# Minibinder mutants against AP complex subunit sigma

The target was AP complex subunit sigma from Mesangiospermae.

Target sequence: MTIRFVLFVNKQGQTRLAQYYEHLSLDERRALEGEIVRKCLARTDQQCSFVEHRNYKVVYRRYASLFFLVGVDNDENELAILEFIHLLVETMDRHFGNVCELDIMFHLEKVHFMLEEMVMNGCIVETSKQNILAPIQLMEKTS

Starting binder sequence: GPERALRRLMRAARRLNRLIQEAAKGPVTARQRRQVRRGFRRADRAFDRFDRALGDDDSYAGVYVEMLLIFARYQRIMAQ

Modelled complex:
Amino acid sequence: MTIRFVLFVNKQGQTRLAQYYEHLSLDERRALEGEIVRKCLARTDQQCSFVEHRNYKVVYRRYASLFFLVGVDNDENELAILEFIHLLVETMDRHFGNVCELDIMFHLEKVHFMLEEMVMNGCIVETSKQNILAPIQLMEKTS
Amino acid sequence: GPERALRRLMRAARRLNRLIQEAAKGPVTARQRRQVRRGFRRADRAFDRFDRALGDDDSYAGVYVEMLLIFARYQRIMAQ
């Protein structure tokens, strides 16, 4: 029923974005991320899948050398989580889509803002791309 | 260091994005599909070199968002 974390990781297992919805120590996060990435990388020819880990599932989607991972309770619907990943990527694409500048240093801050609109206490509460982006666009207008 | 690898990545990523944008104007031809796939392989290799050059450096996080989006666009156009 509950999203526990959202991660972007590279194929070496290094986390480049992390949002946790439960408290874990830094050592616990490092161990979790390393173990999960090893399991996901072992499934080399799949663009998306899921793996069980301890008492939860990790649903992932691969974008070439990047992995988008979502940890959820075992009773969650994997297809709904894959749709959540698609929604986030499409929302990012809508917001950043016409900018072809690799020197935009703070894209990650905006991704965290989008996640904050989409998920409350691990529950998906907003699925409209327009509603997710409206607060972000207001902040950009007042800058 | 990572600066040289980033410049090579930026060049490859911009070329791939242009190929994708051109292919999206109409039905994707076999020639365009080959061009886009070749551009993807170049961008992916450049990204791998940049990523390895970073090590634990986290000051380039925006590059990862841009590459995720470009790779998502690639997968979308190639599914057509």

All structures and effects on binding described here were computed predictions, not laboratory measurements.

## V65A

Predicted binding was essentially unchanged by V65A. In binder helix 3, valine had rested against target F96, H107 and V111, whereas alanine only grazed target F8, M92 and V111. Binder L68 gained contact with target M92, perhaps offsetting the loss. The starting sequence remained the working design.

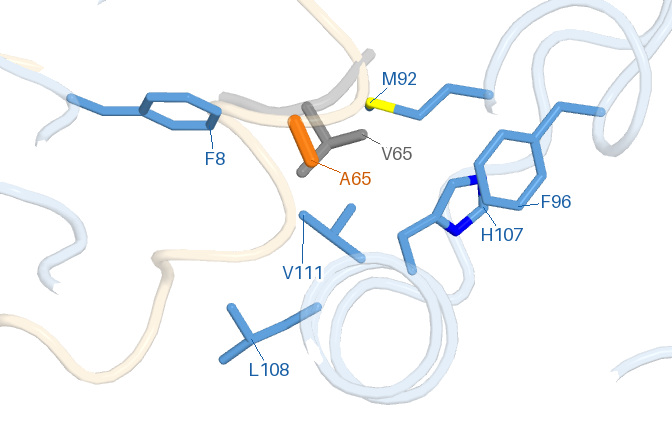
V65A, with the old side chain gray, the new one orange, and target residues including F96, H107 and V111 blue. Each close-up shows one of several predicted models, with close polar atoms joined by dashes; the text follows the consensus of the predictions, so the two can differ.

## L68V+Q75Y

L68V+Q75Y was predicted to be neutral and was not kept. V68 retained the contacts with target F8 and Y63 and added target L66. Y75 stayed against target Y63, reached Q47, and hydrogen-bonded to the target backbone at A64 instead of R62, largely exchanging like for like.

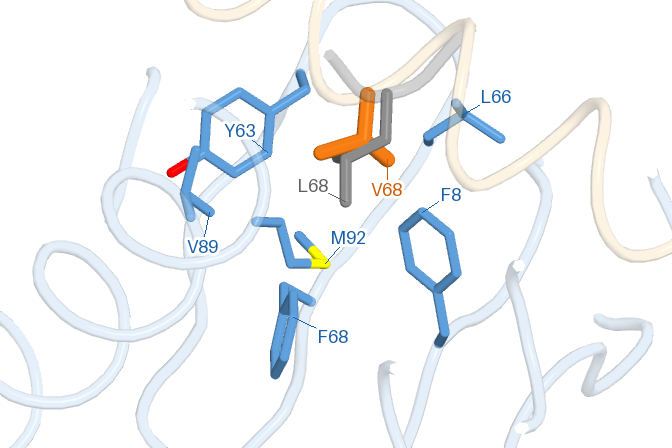
L68V among target F8, Y63, L66 and F68.

## D48S

D48S was expected neither to help nor to hurt, and was set aside. This helix 2 position lost its salt bridge to target K11, and serine only brushed target S65, suggesting that the bridge contributed little.

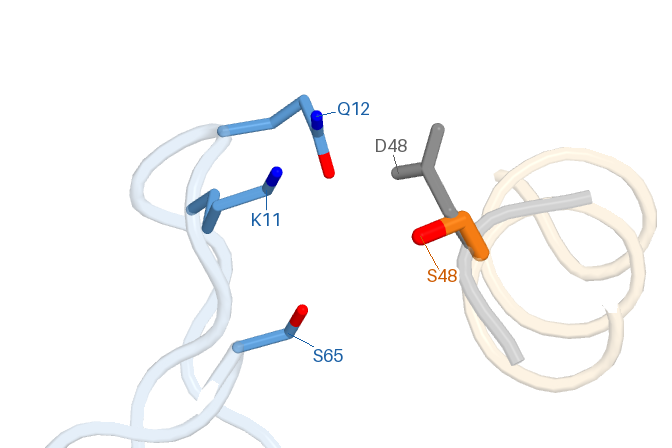
D48S beside target K11, Q12 and S65.

## S59T+R76V

The predicted effect of S59T+R76V was negligible. Binder loop residue 59 lost a faint contact with target M105, and V76 in helix 3 could not replace arginine's salt bridge to target D93. Neither interaction appeared essential, and the working design stayed as it was.

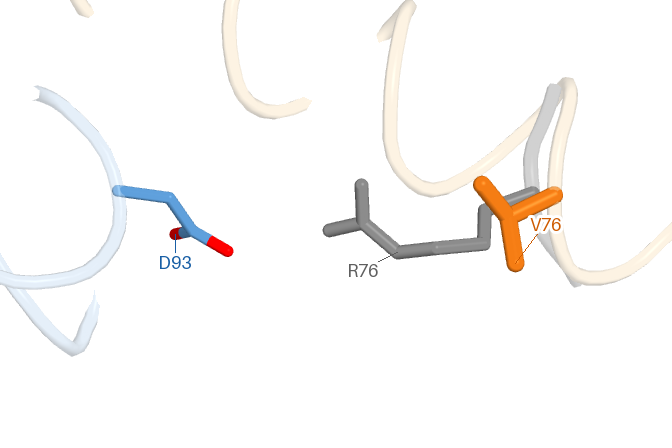
R76V near target D93.

## Y64D+L68Y

The Y64D+L68Y mutant was expected to be a weaker binder and was dropped. Binder Y64 had hydrogen-bonded to target R16 and lain against R16 and L66, while binder L68 met target F8 and Y63. The mutant could not be placed reliably. A charge near nonpolar surface or crowding by the new ring might have been responsible.

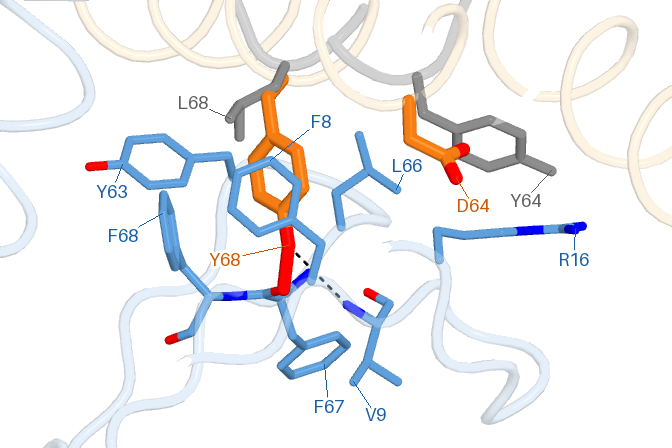
Y64D+L68Y with target F8, R16, Y63 and L66.

## R14E

R14E left predicted binding about the same and was not adopted. Reversing this helix 1 charge removed a salt bridge to target E101 and left glutamate without a consistent partner. A new hydrogen bond from binder N17 to target N98 may have compensated.

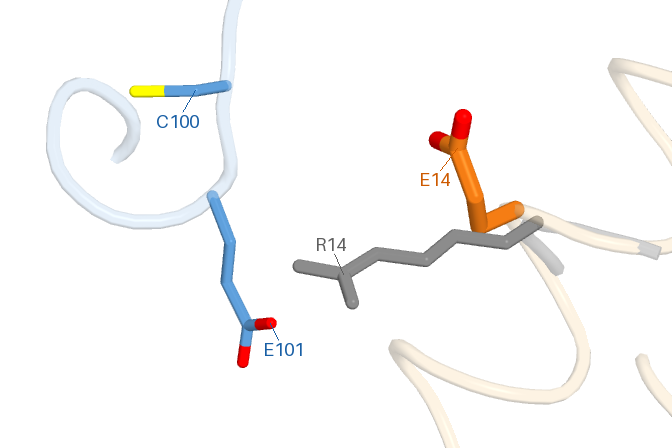
R14E near target C100 and E101.

## F47I+A72L

F47I+A72L was predicted to be neutral. In helix 3, L72 extended alanine's contact with target Y63 to V89 and D93, but in helix 2, I47 lost the ring's packing against target S65 and L66. Elsewhere, binder Y60 and V63 gained target M105, while binder V65 lost target F96 and H107. Gains and losses may have cancelled, and neither mutation was kept.

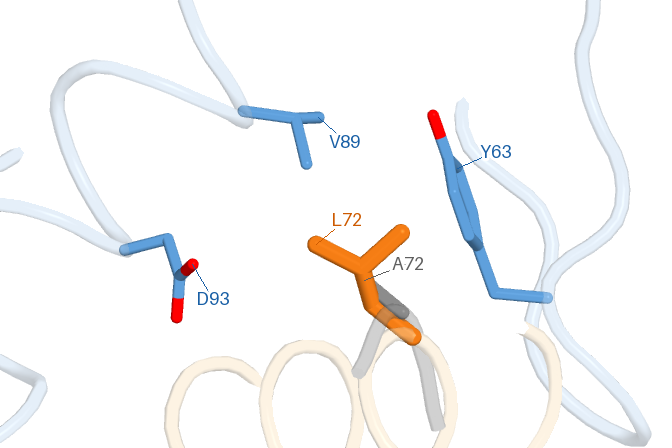
A72L with target Y63, V89 and D93.

## M10V

M10V had no appreciable predicted effect and was left out. Methionine had reached from helix 1 to target L102, whereas the shorter valine made no lasting contact. That packing seemed dispensable.

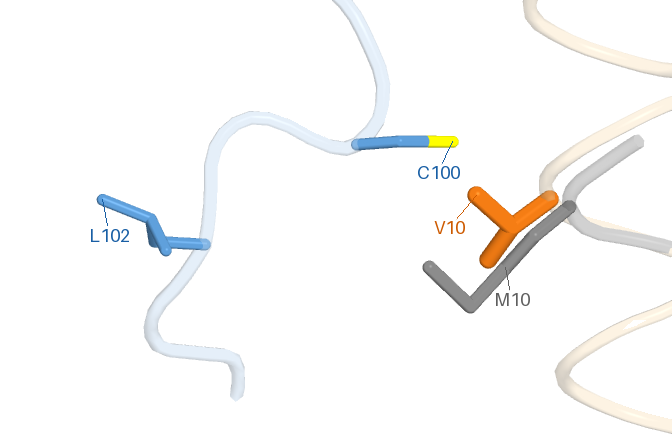
M10V near target C100 and L102.

## Y64H

Predicted binding was improved by Y64H. Histidine preserved the hydrogen bond and packing with target R16 but gave up target L66. Binder L68 gained target V89, and binder D48 lost its bridge to target K11. A smaller polar ring may have fitted better beside the arginine, although the contacts did not clearly explain the gain. This mutant became the working design.

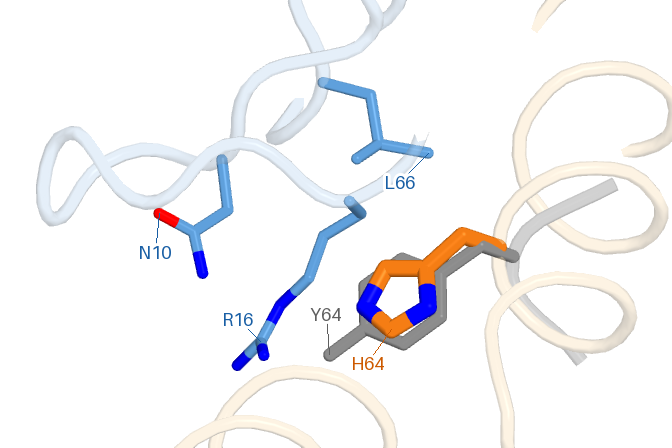
Y64H beside target N10, R16 and L66.

## A13V+A61L

A13V+A61L was expected to bind about as well as the working design and was not retained. In helix 1, residue 13 traded a glancing contact with target C100 for one with V99. In helix 3, L61 kept target L108 and added R16, but binder D51 lost a backbone hydrogen bond to that arginine, one of several losses that may have offset the gain.

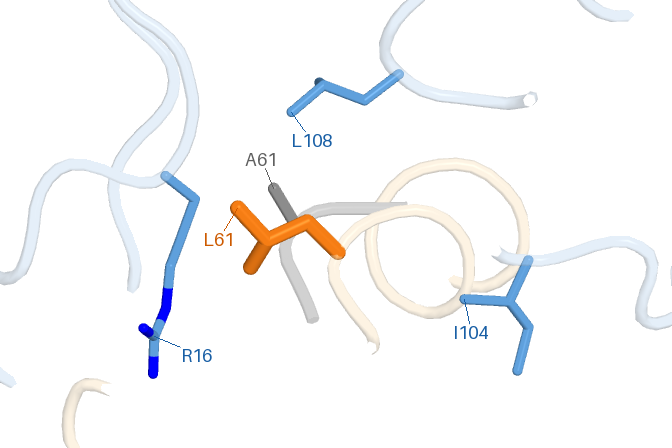
A61L with target R16, I104 and L108.

## E66M

E66M was predicted to be strongly beneficial. The helix 3 glutamate had lain against target C100 and H107, hydrogen-bonding to H107 and the E101 backbone. Methionine instead settled against target V99 and I104. Nearby, binder H64, L68 and L69 gained target F8, F68 and V99, respectively.

A flexible nonpolar chain probably suited this hydrophobic patch better than a carboxylate, which is costly to strip of water even when it finds hydrogen bonds. E66M joined Y64H in the working design.

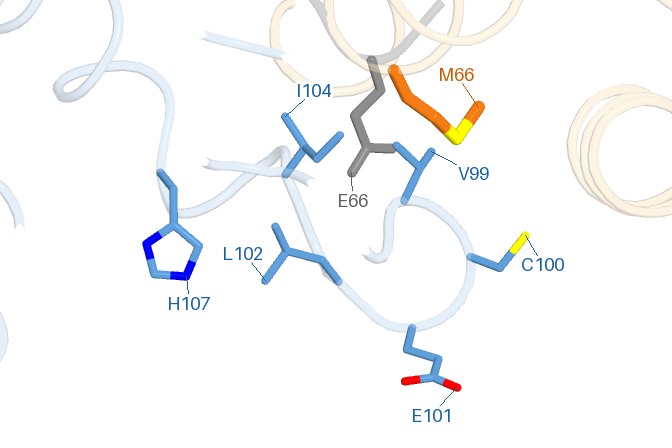
E66M among target V99, C100, E101, I104 and H107.

## S59W+L68V

The predicted effect of S59W+L68V was negative, so both mutations were discarded. Tryptophan only skimmed target F106, where serine had had no regular partner. V68 held target F8 and Y63 but exchanged F68 for L66. Shortening leucine may have loosened the packing, but L68V had been tolerated alongside Q75Y, so the tryptophan or the changed background could also have mattered.

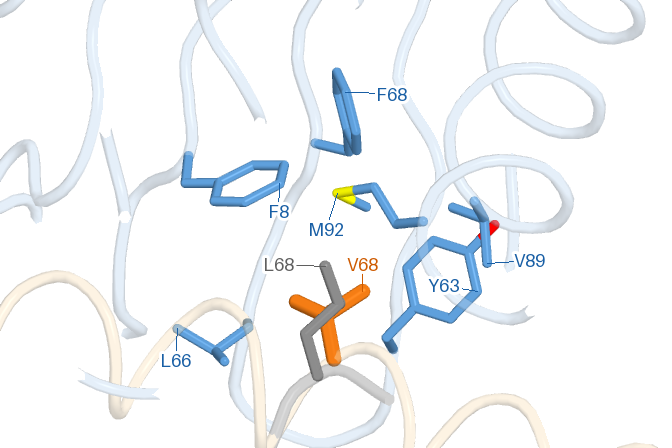
L68V with target F8, Y63, L66 and F68.

## D44E+F47L

The D44E+F47L mutant was expected to be a stronger binder. In helix 2, E44 gave up aspartate's hydrogen bond to target S65 and only brushed A64 and S65, while L47 maintained contact with target L66. Binder A61 gained target R16, and binder L68 gained target L66. Helix 3 may therefore have seated better, though neither mutation could be credited alone. Both were carried forward.

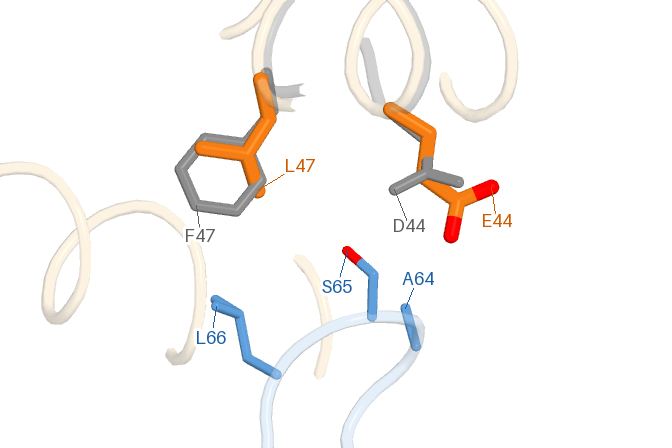
D44E+F47L beside target A64, S65 and L66.

## E44D+F71L

E44D+F71L was expected to hurt binding and was not kept. D44 recovered its hydrogen bond to target S65, and L71 in helix 3 touched target Y63, A64 and L66 as phenylalanine had. However, the contacts just gained by binder A61 and L68 disappeared. Either the reversion or the loss of the broad aromatic face could have caused this.

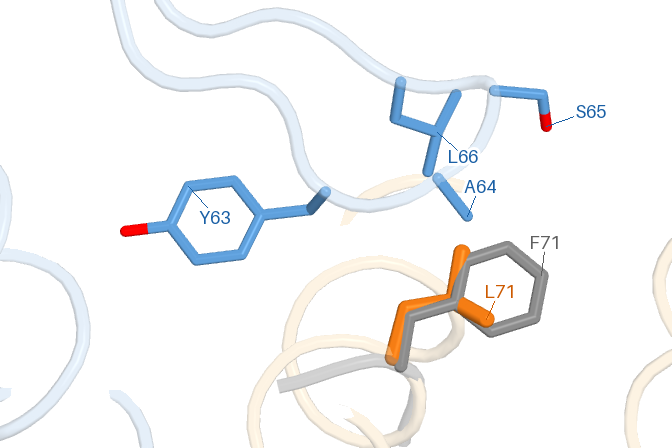
F71L with target Y63, A64, S65 and L66.

## L54I

With L54I, predicted binding was effectively unchanged. Both isomers made only marginal contact with target R16 from the end of helix 2, so branching seemed to matter little. The working design kept leucine.

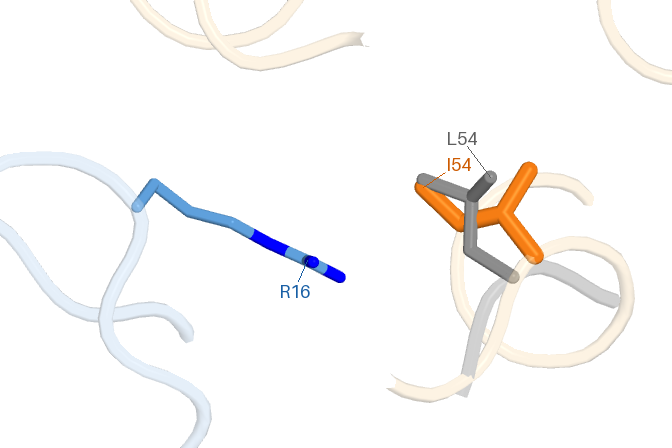
L54I near target R16.

## A13L

A13L was predicted to be severely deleterious and was rejected. Alanine had sat just within reach of target C100, and the mutant had no dependable placement on the target. Since valine had been tolerated alongside A61L, the longer leucine may have exceeded the available space, either at the interface or between the binder's helices.

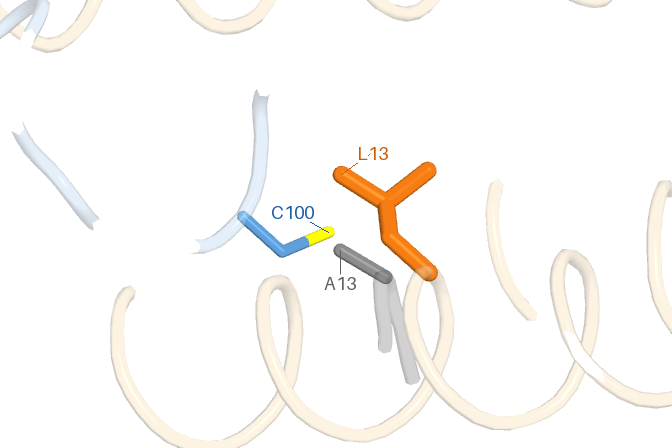
A13L overlaid on the earlier design's pose, near target C100.

## L68Q+R76V

Predicted binding was sharply reduced by L68Q+R76V, and the pair was dropped. Binder L68 had nestled among target F8, Y63, L66 and F68, while binder R76 paired with target D93. The mutant's position on the target was uncertain. Because R76V had been tolerated alongside S59T, a polar amide in the hydrophobic cluster was the likelier cause.

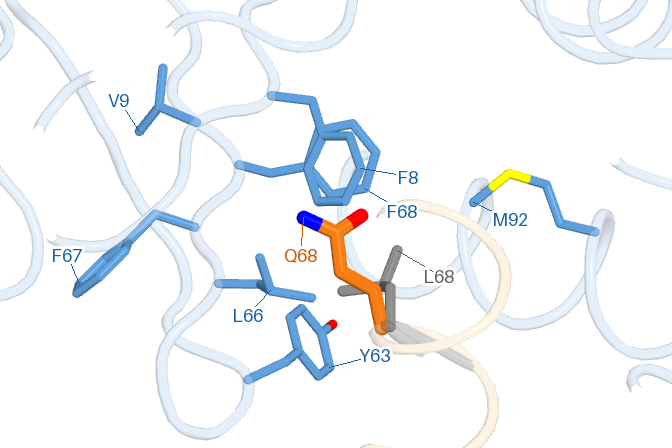
L68Q overlaid on the earlier design's pose, among target F8, Y63, L66 and F68.

## R76K

R76K was predicted to be neutral and was not adopted. Lysine formed a salt bridge with target E90 in place of arginine's with D93, and binder Y60 gained target M105. Either acidic partner appeared to serve.

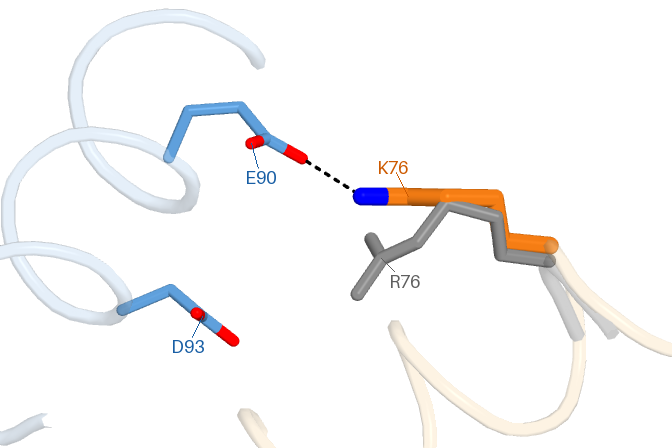
R76K with target E90 and D93.

## D44E+F47L+Y64H+E66M

The best design overall carried D44E+F47L+Y64H+E66M. It was expected to be a much stronger binder than the starting design, and its interface was modelled with confidence.

Final binder sequence: GPERALRRLMRAARRLNRLIQEAAKGPVTARQRRQVRRGFRRAERALDRFDRALGDDDSYAGVHVMMLLIFARYQRIMAQ

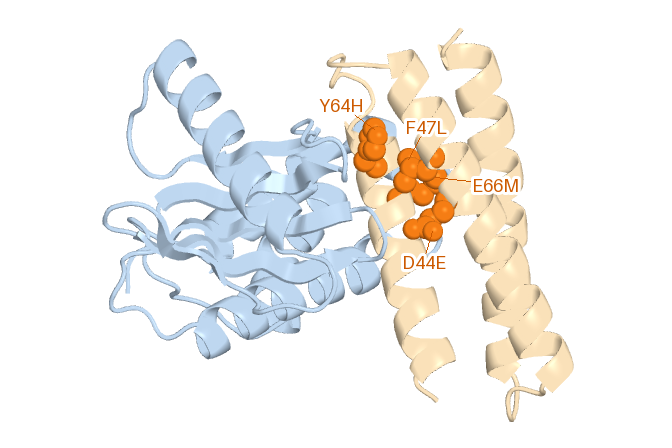
The final complex, with the target pale blue, the binder pale orange, and the side chains changed by D44E+F47L+Y64H+E66M as orange spheres.

The predictions favored a largely nonpolar face on binder helix 3. Binder L68 and F71 covered the target patch around Y63 and L66, supported by L47 from helix 2, and binder L69 lay against target M92, F96 and V99. The clearest single gain came from methionine at binder position 66, beside target V99. At binder position 64, histidine's small hydrogen-bonding ring was preferred over tyrosine against target R16. Binder E44 and L47 were favored as a pair.

Polar contacts bordered this face, including salt bridges from binder D51 to target R16 and binder R73 to target D93, though neither was tested by mutation. The bridges made by binder residues 14, 48 and 76 appeared dispensable.

The predictions argued for keeping binder position 13 small and avoiding leucine there. Less certainly, because the mutations came in pairs, they favored retaining L68 and F71 and avoiding aspartate at binder position 64 and glutamine or tyrosine at 68.